The target is a SEC-C domain-containing protein from Streptomyces.

Target sequence: FPVAVLHWPEAELDELLAAYPELEAEYPTYRAHLTDIEASLRELAQAGTPNLGIVRATVPSYEAFAASETTHPSTAALLPQYATTLAARARATAWPPASDAACWCGSPRTYGVCHGDDQV

Starting minibinder: QSADELAEEALRRLGETGDYANNYLFYGNIIINPGSPSDFESVEAWREYVRRHVREAIRIERRRRRRRQ

This is the structural model for those sequences.
């Protein structure tokens, strides 16, 4: 995948914001996070970027990464290094899924119902 | 710092490391795989590829931030 977007599942984002409240400026709510991801991917697609993907992040893997980098106090400052390392090592999920396939966001709805064909 | 300046900084850092395949870029919430010069018709084609993706990621990130203010 030449370009991907970072996704924190809902419980992971809740834990992330509890541990690192400064990230609220970047991720105000889970709903905003999902909206931003879909909007960014659609803007990339409209610009002609092929083979778009989503990389899923977790707090335990971030904290394991941060601990391996240094004995520095745990902060959100290592997020850029984590995201790039995660993307290099983790398998991205292709975006967009089929309209009748499971949504990338983890909801019980299909992609089409959740984000897709409901565009006004 | 302009999107053009950030793109040139990314190219400078990629040139310093030489590990293009494992040196992804991160802007806002967007991750870019810069690829490798050897996968392109020329080094300049690869450089333009990196510039284009960095510029677009920064434009998207700035639009996102404006929506959140």
């Amino acid at each position: 995948f030449p370009v991907a977007v970072l996704h924190w599942p809902e419980a992971e984002l809740d834990e992330l914001l509890a541990a690192y409240p400064e990230l609220e400026a970047e991720y105000p709510t889970y709903r905003a996070h999902l909206t931003d991801i879909e909007a960014s991917l659609r803007e990339l697609a409209q610009a002609g970027t092929p083979n778009l993907g989503i990389v899923r992040a977790t707090v335990p893997s971030y904290e394991a990464f941060a601990a391996s980098e240094t004995t520095h106090p745990s902060t959100a400052a290592l997020l850029p290094q984590y995201a790039t390392t995660l993307a290099a090592r983790a398998r991205a999920t292709a975006w967009p899924p089929a309209s009748d396939a499971a949504c990338w966001c983890g909801s019980p709805r299909t992609y089409g119902v959740c984000h897709g064909d409901d565009q006004v | 710092q302009s999107a053009d300046e950030l793109a040139e900084e990314a190219l400078r850092r990629l040139g310093e490391t030489g590990d293009y395949a494992n040196n992804y870029l991160f802007y806002g919430n967007i991750i870019i795989n810069p690829g490798s010069p050897s996968d392109f018709e020329s080094v300049e084609a690869w450089r333009e590829y990196v510039r284009r993706h960095v510029r677009e990621a920064i434009r998207i990130e700035r639009r996102r931030r404006r929506r959140r203010q």

All structures and binding outcomes here are computed predictions, not measurements.

## Mutant 1

I30F/I32V is predicted to bind more weakly than the starting design, which remains the running best. In the binder's second strand, Phe30 rests against target Val5, Ser40 and Leu44, whereas Ile30 only grazed the surface. Position 32 still just brushes target Pro2. These contacts do not readily explain the setback.

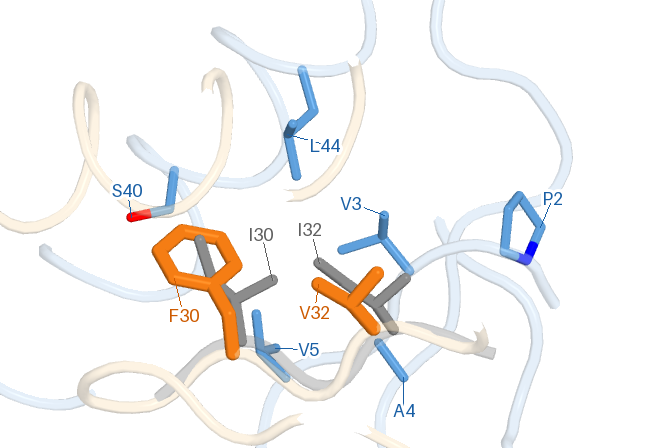
I30F/I32V near target Pro2, Val5, Ser40 and Leu44, with old side chains gray, new ones orange and target residues blue. Throughout, dashed lines are the polar contacts of just the one model drawn; the text counts only contacts that most of the models share.

## Mutant 2

N29F/I60Y is expected to hurt. Binder loop residue 29 keeps its backbone pairing with target Leu6, but trades side-chain hydrogen bonds to Leu6 and Tyr27 for packing on Val5, Asp36, Ile37 and Ser40. In the binder's second helix, Tyr60 reaches the target's Asp36 backbone but leaves Leu44. Either exchange could be responsible.

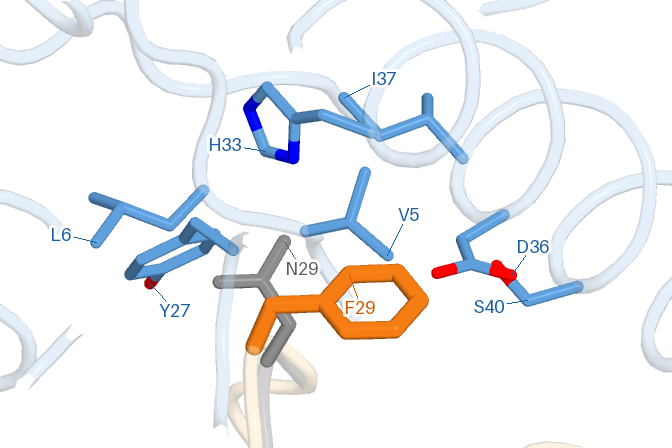
N29F among target Val5, Leu6, Tyr27 and Ile37.

## Mutant 3

I31V/R51E is predicted to be tolerated, without gain, and is not kept. In the binder's second strand, the shorter Val31 retains target Ala4 and Ala87 but no longer reaches Leu6 or Val55. Binder position 51 has no lasting contact either way.

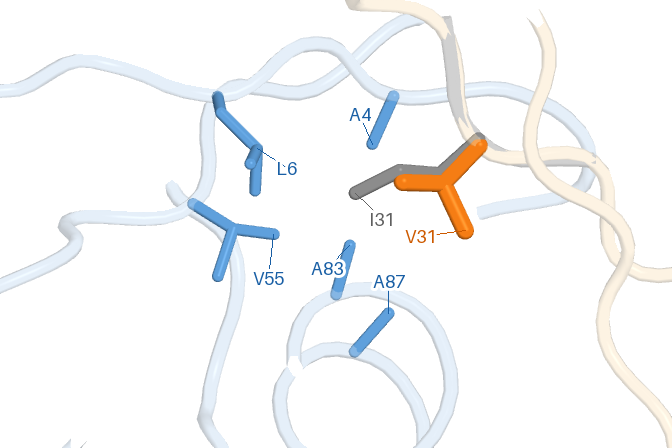
I31V beside target Ala4, Leu6, Val55 and Ala87.

## Mutant 4

N22D/R63K leaves predicted binding about the same. Binder Lys63 preserves arginine's salt bridge to target Glu43, suggesting that either positive side chain serves. Binder loop residue 22 still only skims target Ala88.

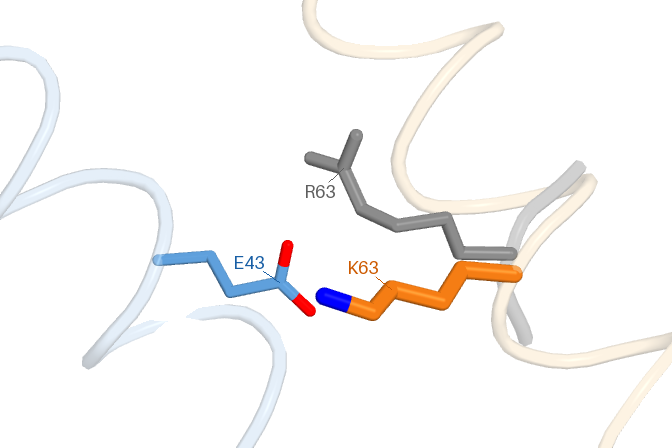
R63K opposite target Glu43.

## Mutant 5

N29W/E61K/R64H is expected to make little difference. Binder Lys61 turns a like-charge encounter with target Glu26 into a salt bridge, while His64 gives up bridges to Glu26 and Asp36. Binder Trp29 hydrogen-bonds to target Ser40 in place of asparagine's side-chain partners. Gains and losses may cancel.

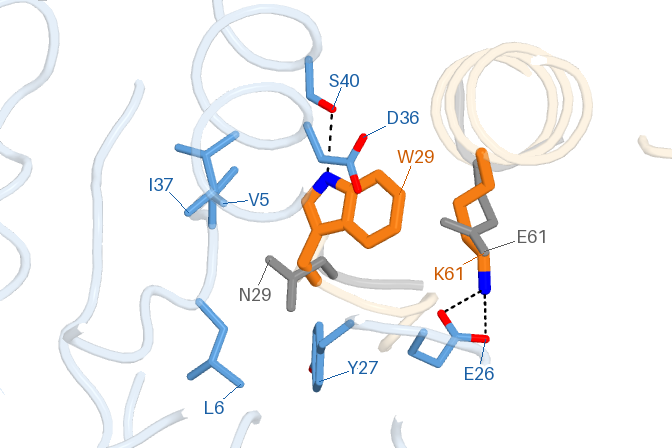
N29W/E61K with target Glu26, Tyr27, Asp36 and Ser40.

## Mutant 6

N33D/E56L is predicted to bind more tightly and becomes the running best. In the binder's second helix, Glu56 packed only against target Ala47, while Leu56 also meets Leu44. Binder Asp33 keeps the backbone hydrogen bond to target Pro2. A better hydrophobic match at 56 is the likely reason, though neither mutation is tested alone.

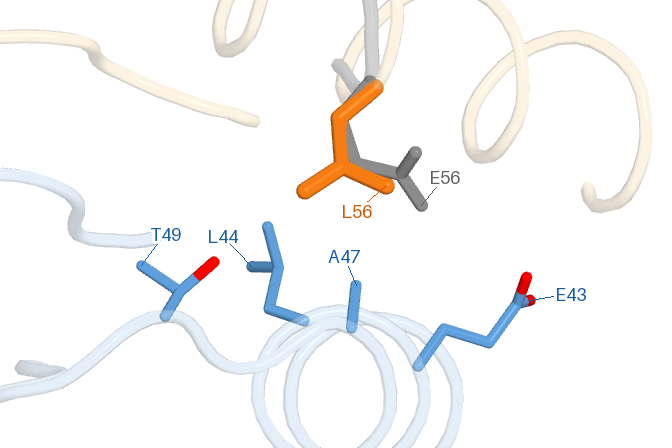
E56L beside target Leu44 and Ala47.

## Mutant 7

Y24L/L25Y/N29Y is predicted to be severely damaging. Binder Leu24 loses tyrosine's hold on target Thr84, Ala87 and Ala88. Binder Tyr25 takes over target Pro80 and Ala83 from its neighbor Phe26, and binder Tyr29 swaps hydrogen bonding to target Tyr27 for Ser40. Poorer coverage of the target helix around Thr84 may contribute.

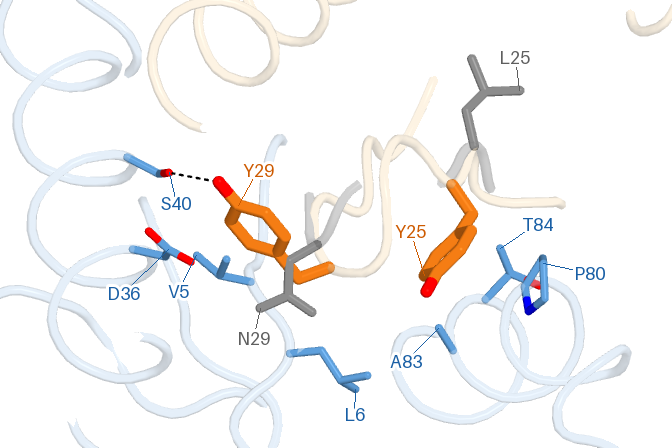
L25Y/N29Y near target Leu6, Ser40, Pro80 and Ala83.

## Mutant 8

N29M/I60Y is predicted to weaken binding greatly. Binder Met29 lies against target Asp36 and Ile37 but lacks asparagine's side-chain hydrogen bonds. Binder Tyr60 again abandons target Leu44, and the bridge from binder Arg67 to target Glu43 disappears. Tyr60 is suspect, though both its appearances accompany a change at 29.

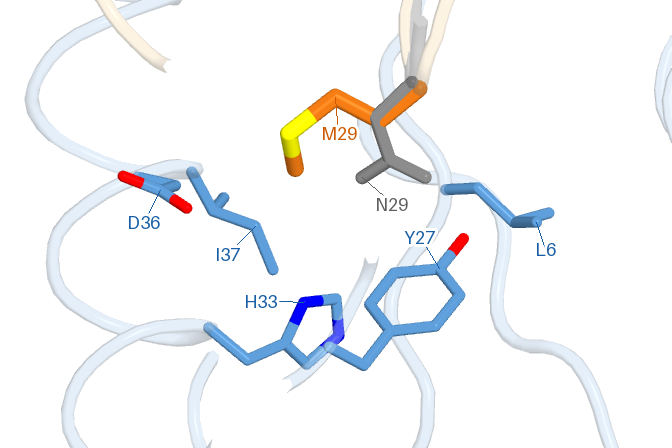
N29M among target Leu6, Tyr27, Asp36 and Ile37.

## Mutant 9

With L25Q/D33L, the design is predicted to bind more weakly. In the binder's first strand, Gln25 loses a faint contact with target Thr84. Binder Leu33 gains target Ala87 while binder Tyr24 loses it, so the two may compete for that surface.

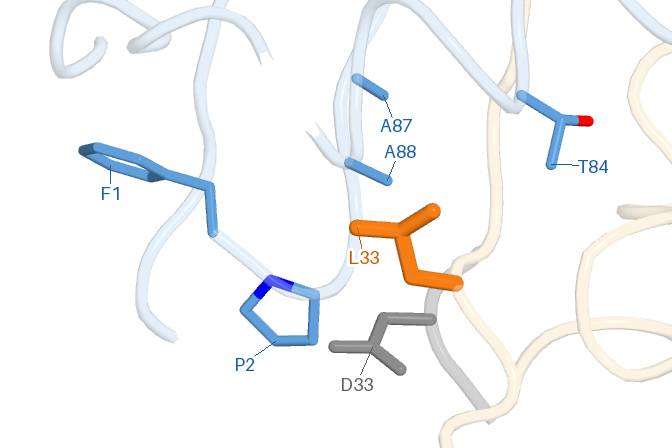
D33L near target Pro2 and Ala87.

## Mutant 10

D33Y/R64K is predicted to be neutral. Binder Tyr33 meets target Pro2 as aspartate did, including a backbone hydrogen bond that needs no particular side chain. Binder Lys64 keeps the salt bridge to target Glu26 and still touches Asp36, though without bridging to it.

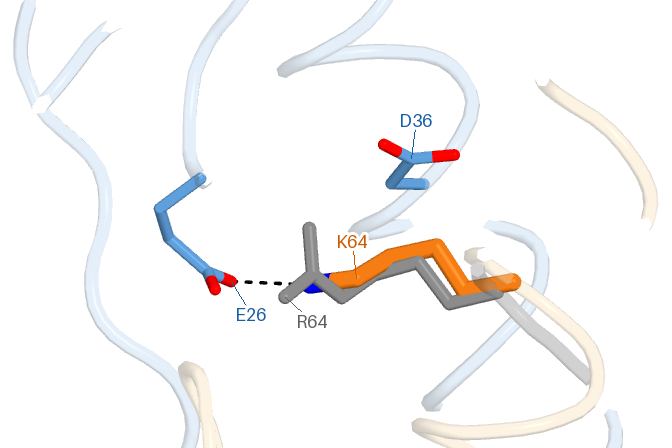
R64K with target Glu26 and Asp36.

## Mutant 11

F26L/R65K is expected neither to help nor to hurt. In the binder's first strand, Leu26 covers target Pro80 and Ala83 as phenylalanine did, so a ring seems unnecessary. Binder Lys65 lets go of the bridge to target Glu26 at no apparent net cost.

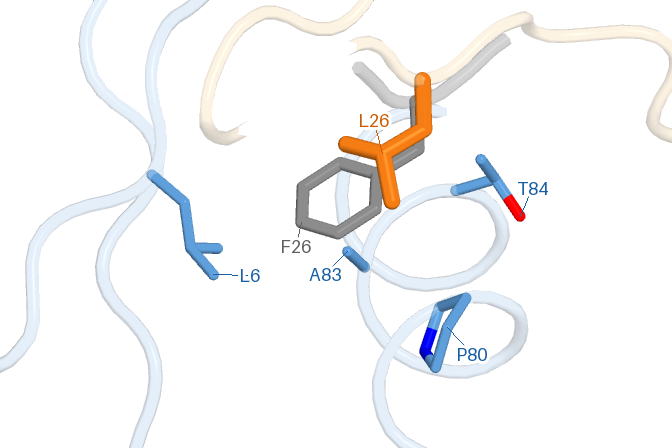
F26L against target Pro80 and Ala83.

## Mutant 12

I31L/R64L is predicted to strengthen binding, and both mutations carry forward. Binder Ile31 packed against target Ala83 and Ala87; Leu31 adds Leu6, Val55 and Thr84 while keeping its backbone bond to Ala4. Binder Leu64 forfeits bridges to target Glu26 and Asp36 but still leans on Asp36. Leucine's shape plausibly fills the hydrophobic site at 31 better, although its effect is not isolated.

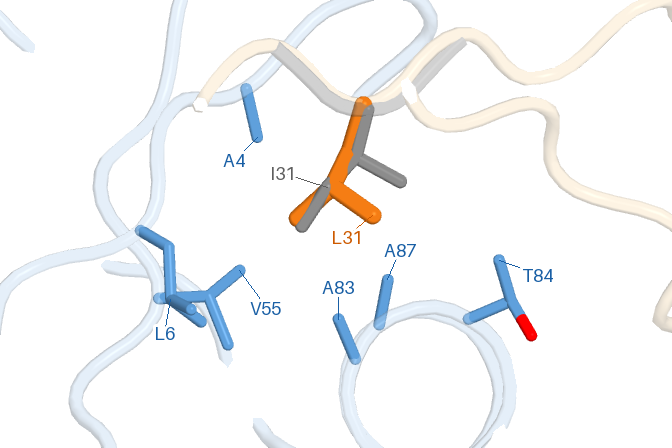
I31L among target Leu6, Val55, Ala83, Thr84 and Ala87.

## Mutant 13

N22G/S38E/Y49R is predicted to be advantageous, giving a new running best. Binder Gly22 draws back from target Ala88, while binder positions 38 and 49 have little or no contact before or after. Elsewhere, binder His53 gains target Val3 and Thr49, and binder Arg68 bridges to target Glu26. The mutated residues' own contacts do not explain the gain, which may be indirect.

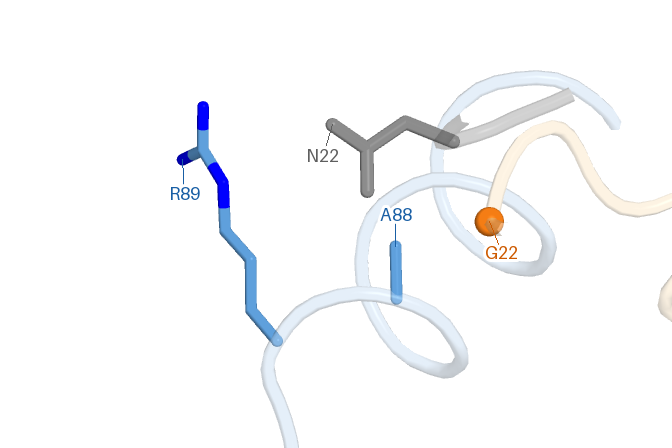
N22G near target Ala88 and Arg89.

## Mutant 14

Y24E/R65I is expected to hurt. Binder Glu24 shifts to target Pro80 and Gln81, giving up tyrosine's hydrogen bond to the Phe1 backbone and its packing on Thr84, Ala87 and Ala88. A carboxylate probably suits that largely nonpolar patch poorly. Binder Ile65 also loses the bridge to target Glu26.

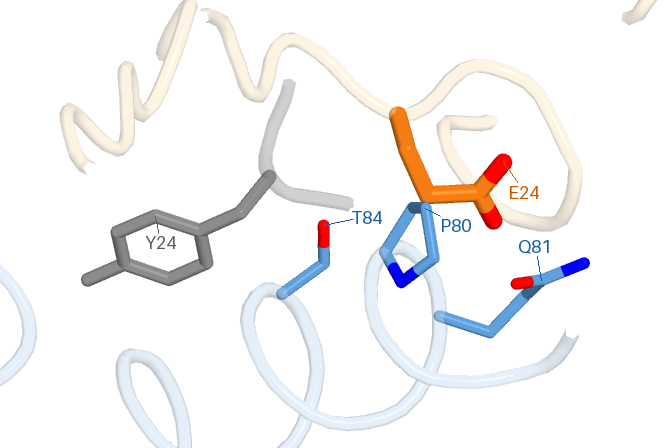
Y24E near target Pro80, Gln81 and Thr84, with the old binder overlaid on the new pose.

## Mutant 15

Weaker binding is predicted for G22D/N29H/R52K. Binder His29 hydrogen-bonds to target Ser40 but drops the side-chain bonds to Leu6 and Tyr27. Binder Lys52 loses arginine's bond to the target's Ala47 backbone, and binder position 22 stays peripheral. The missing hydrogen bonds may account for the result.

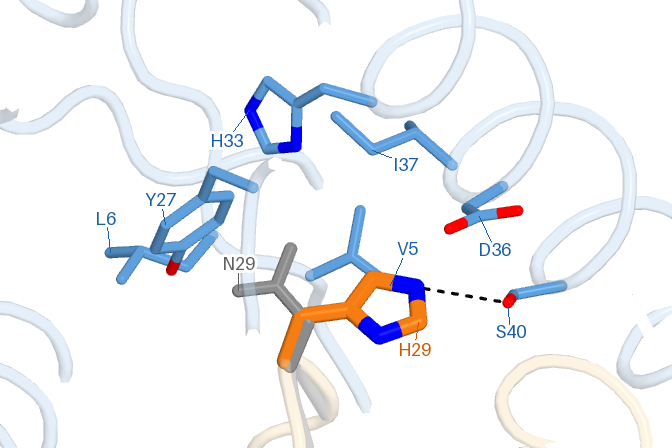
N29H among target Leu6, Tyr27, Ile37 and Ser40.

## Mutant 16

F26V/N29I is predicted to be tolerated, leaving the running best unchanged. Binder Val26 keeps target Pro80 and Ala83 and exchanges Leu79 for Thr84. Binder Ile29 settles against target Val5, Asp36 and Ile37, which may offset the loss of asparagine's side-chain hydrogen bonds.

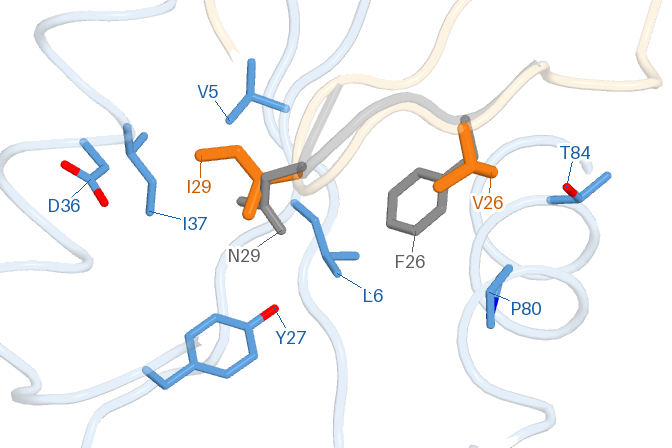
F26V/N29I with target Val5, Ile37, Pro80 and Thr84.

## Mutant 17

Y24M/I30M is predicted to bind far more weakly. Binder Met24 retains only target Thr84, losing Phe1, Ala87 and Ala88. Binder Met30, like isoleucine, makes only glancing contacts, so removal of the tyrosine is the likelier cause.

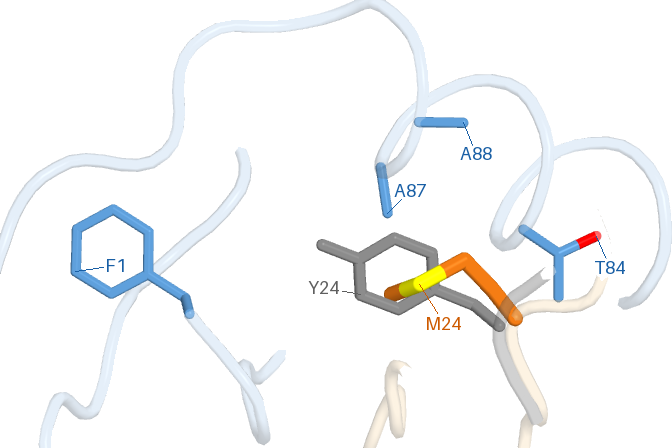
Y24M beside target Phe1, Thr84, Ala87 and Ala88.

## Mutant 18

Y24W/L31Y/R67S is expected to hurt badly. Binder Tyr31 keeps its backbone bond to target Ala4, but of leucine's broad packing only Ala83 remains, suggesting that the ring does not fit. Binder Trp24 loses target Phe1 and Ala88, while binder position 67 had little contact to lose.

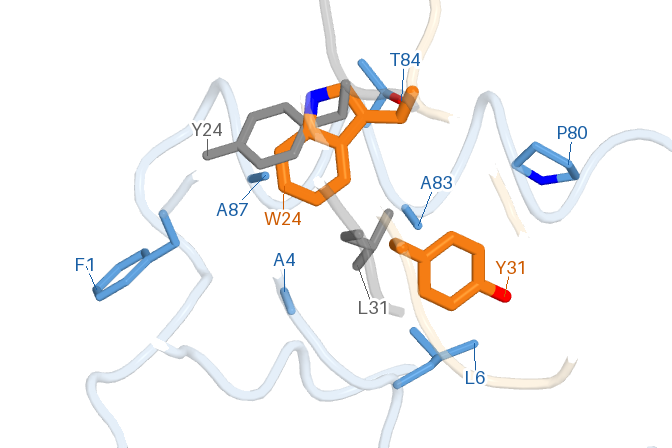
Y24W/L31Y near target Phe1, Ala4, Ala83 and Ala87.

## Mutant 19

L31W/D33I is predicted to weaken binding sharply. Binder Trp31 hydrogen-bonds to target Thr84 but misses Leu6 and Val55, and binder Tyr24 moves off target Phe1, Ala87 and Ala88. Binder Ile33 preserves the contacts with target Pro2, so tryptophan's bulk is the more plausible cause.

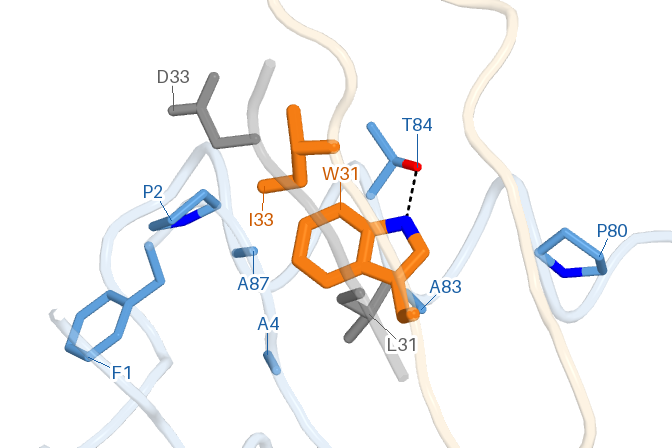
L31W/D33I with target Pro2, Ala4, Thr84 and Ala87.

## The final design

The overall best is mutant 13, which carries N22G/I31L/N33D/S38E/Y49R/E56L/R64L. It is predicted to bind far more tightly than the starting design, with a confidently modelled interface.

Final sequence: QSADELAEEALRRLGETGDYAGNYLFYGNILIDPGSPEDFESVEAWRERVRRHVRLAIRIERRLRRRRQ

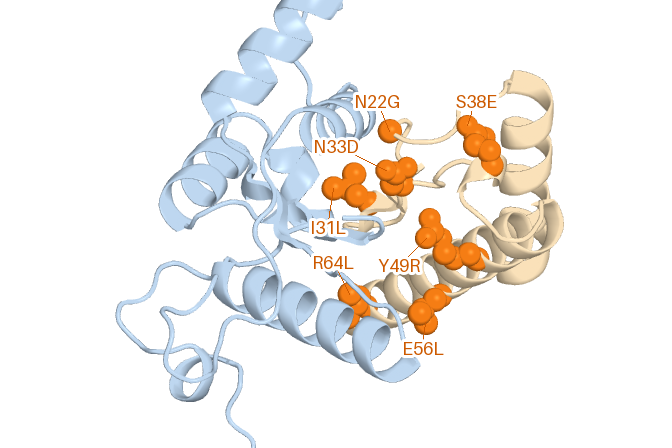
The final complex, with the target pale blue, the binder pale orange and side chains that differ from the start as orange spheres.

## What the target wants

The predictions favor a binder whose backbone at 29, 31 and 33 pairs with target Leu6, Ala4 and Pro2, surrounded by well-fitted nonpolar side chains. On the binder, these are leucine at 31 against target Leu6, Val55 and the Ala83–Ala87 helix, tyrosine at 24 over that helix, and phenylalanine, leucine or valine at 26 against target Pro80. Asparagine suits binder position 29, though mutants with tryptophan or isoleucine break even.

Along the binder's second helix, the predictions favor Leu56 and Ile60 around target Leu44, with positive residues at 63, 65 and 68 facing target Glu43, Glu26 and Asp36. Some individual salt bridges appear dispensable.

They disfavor replacing binder Tyr24, large aromatics at 31 and tyrosine at 60. Since every mutant combines mutations, these preferences for single positions remain inferences.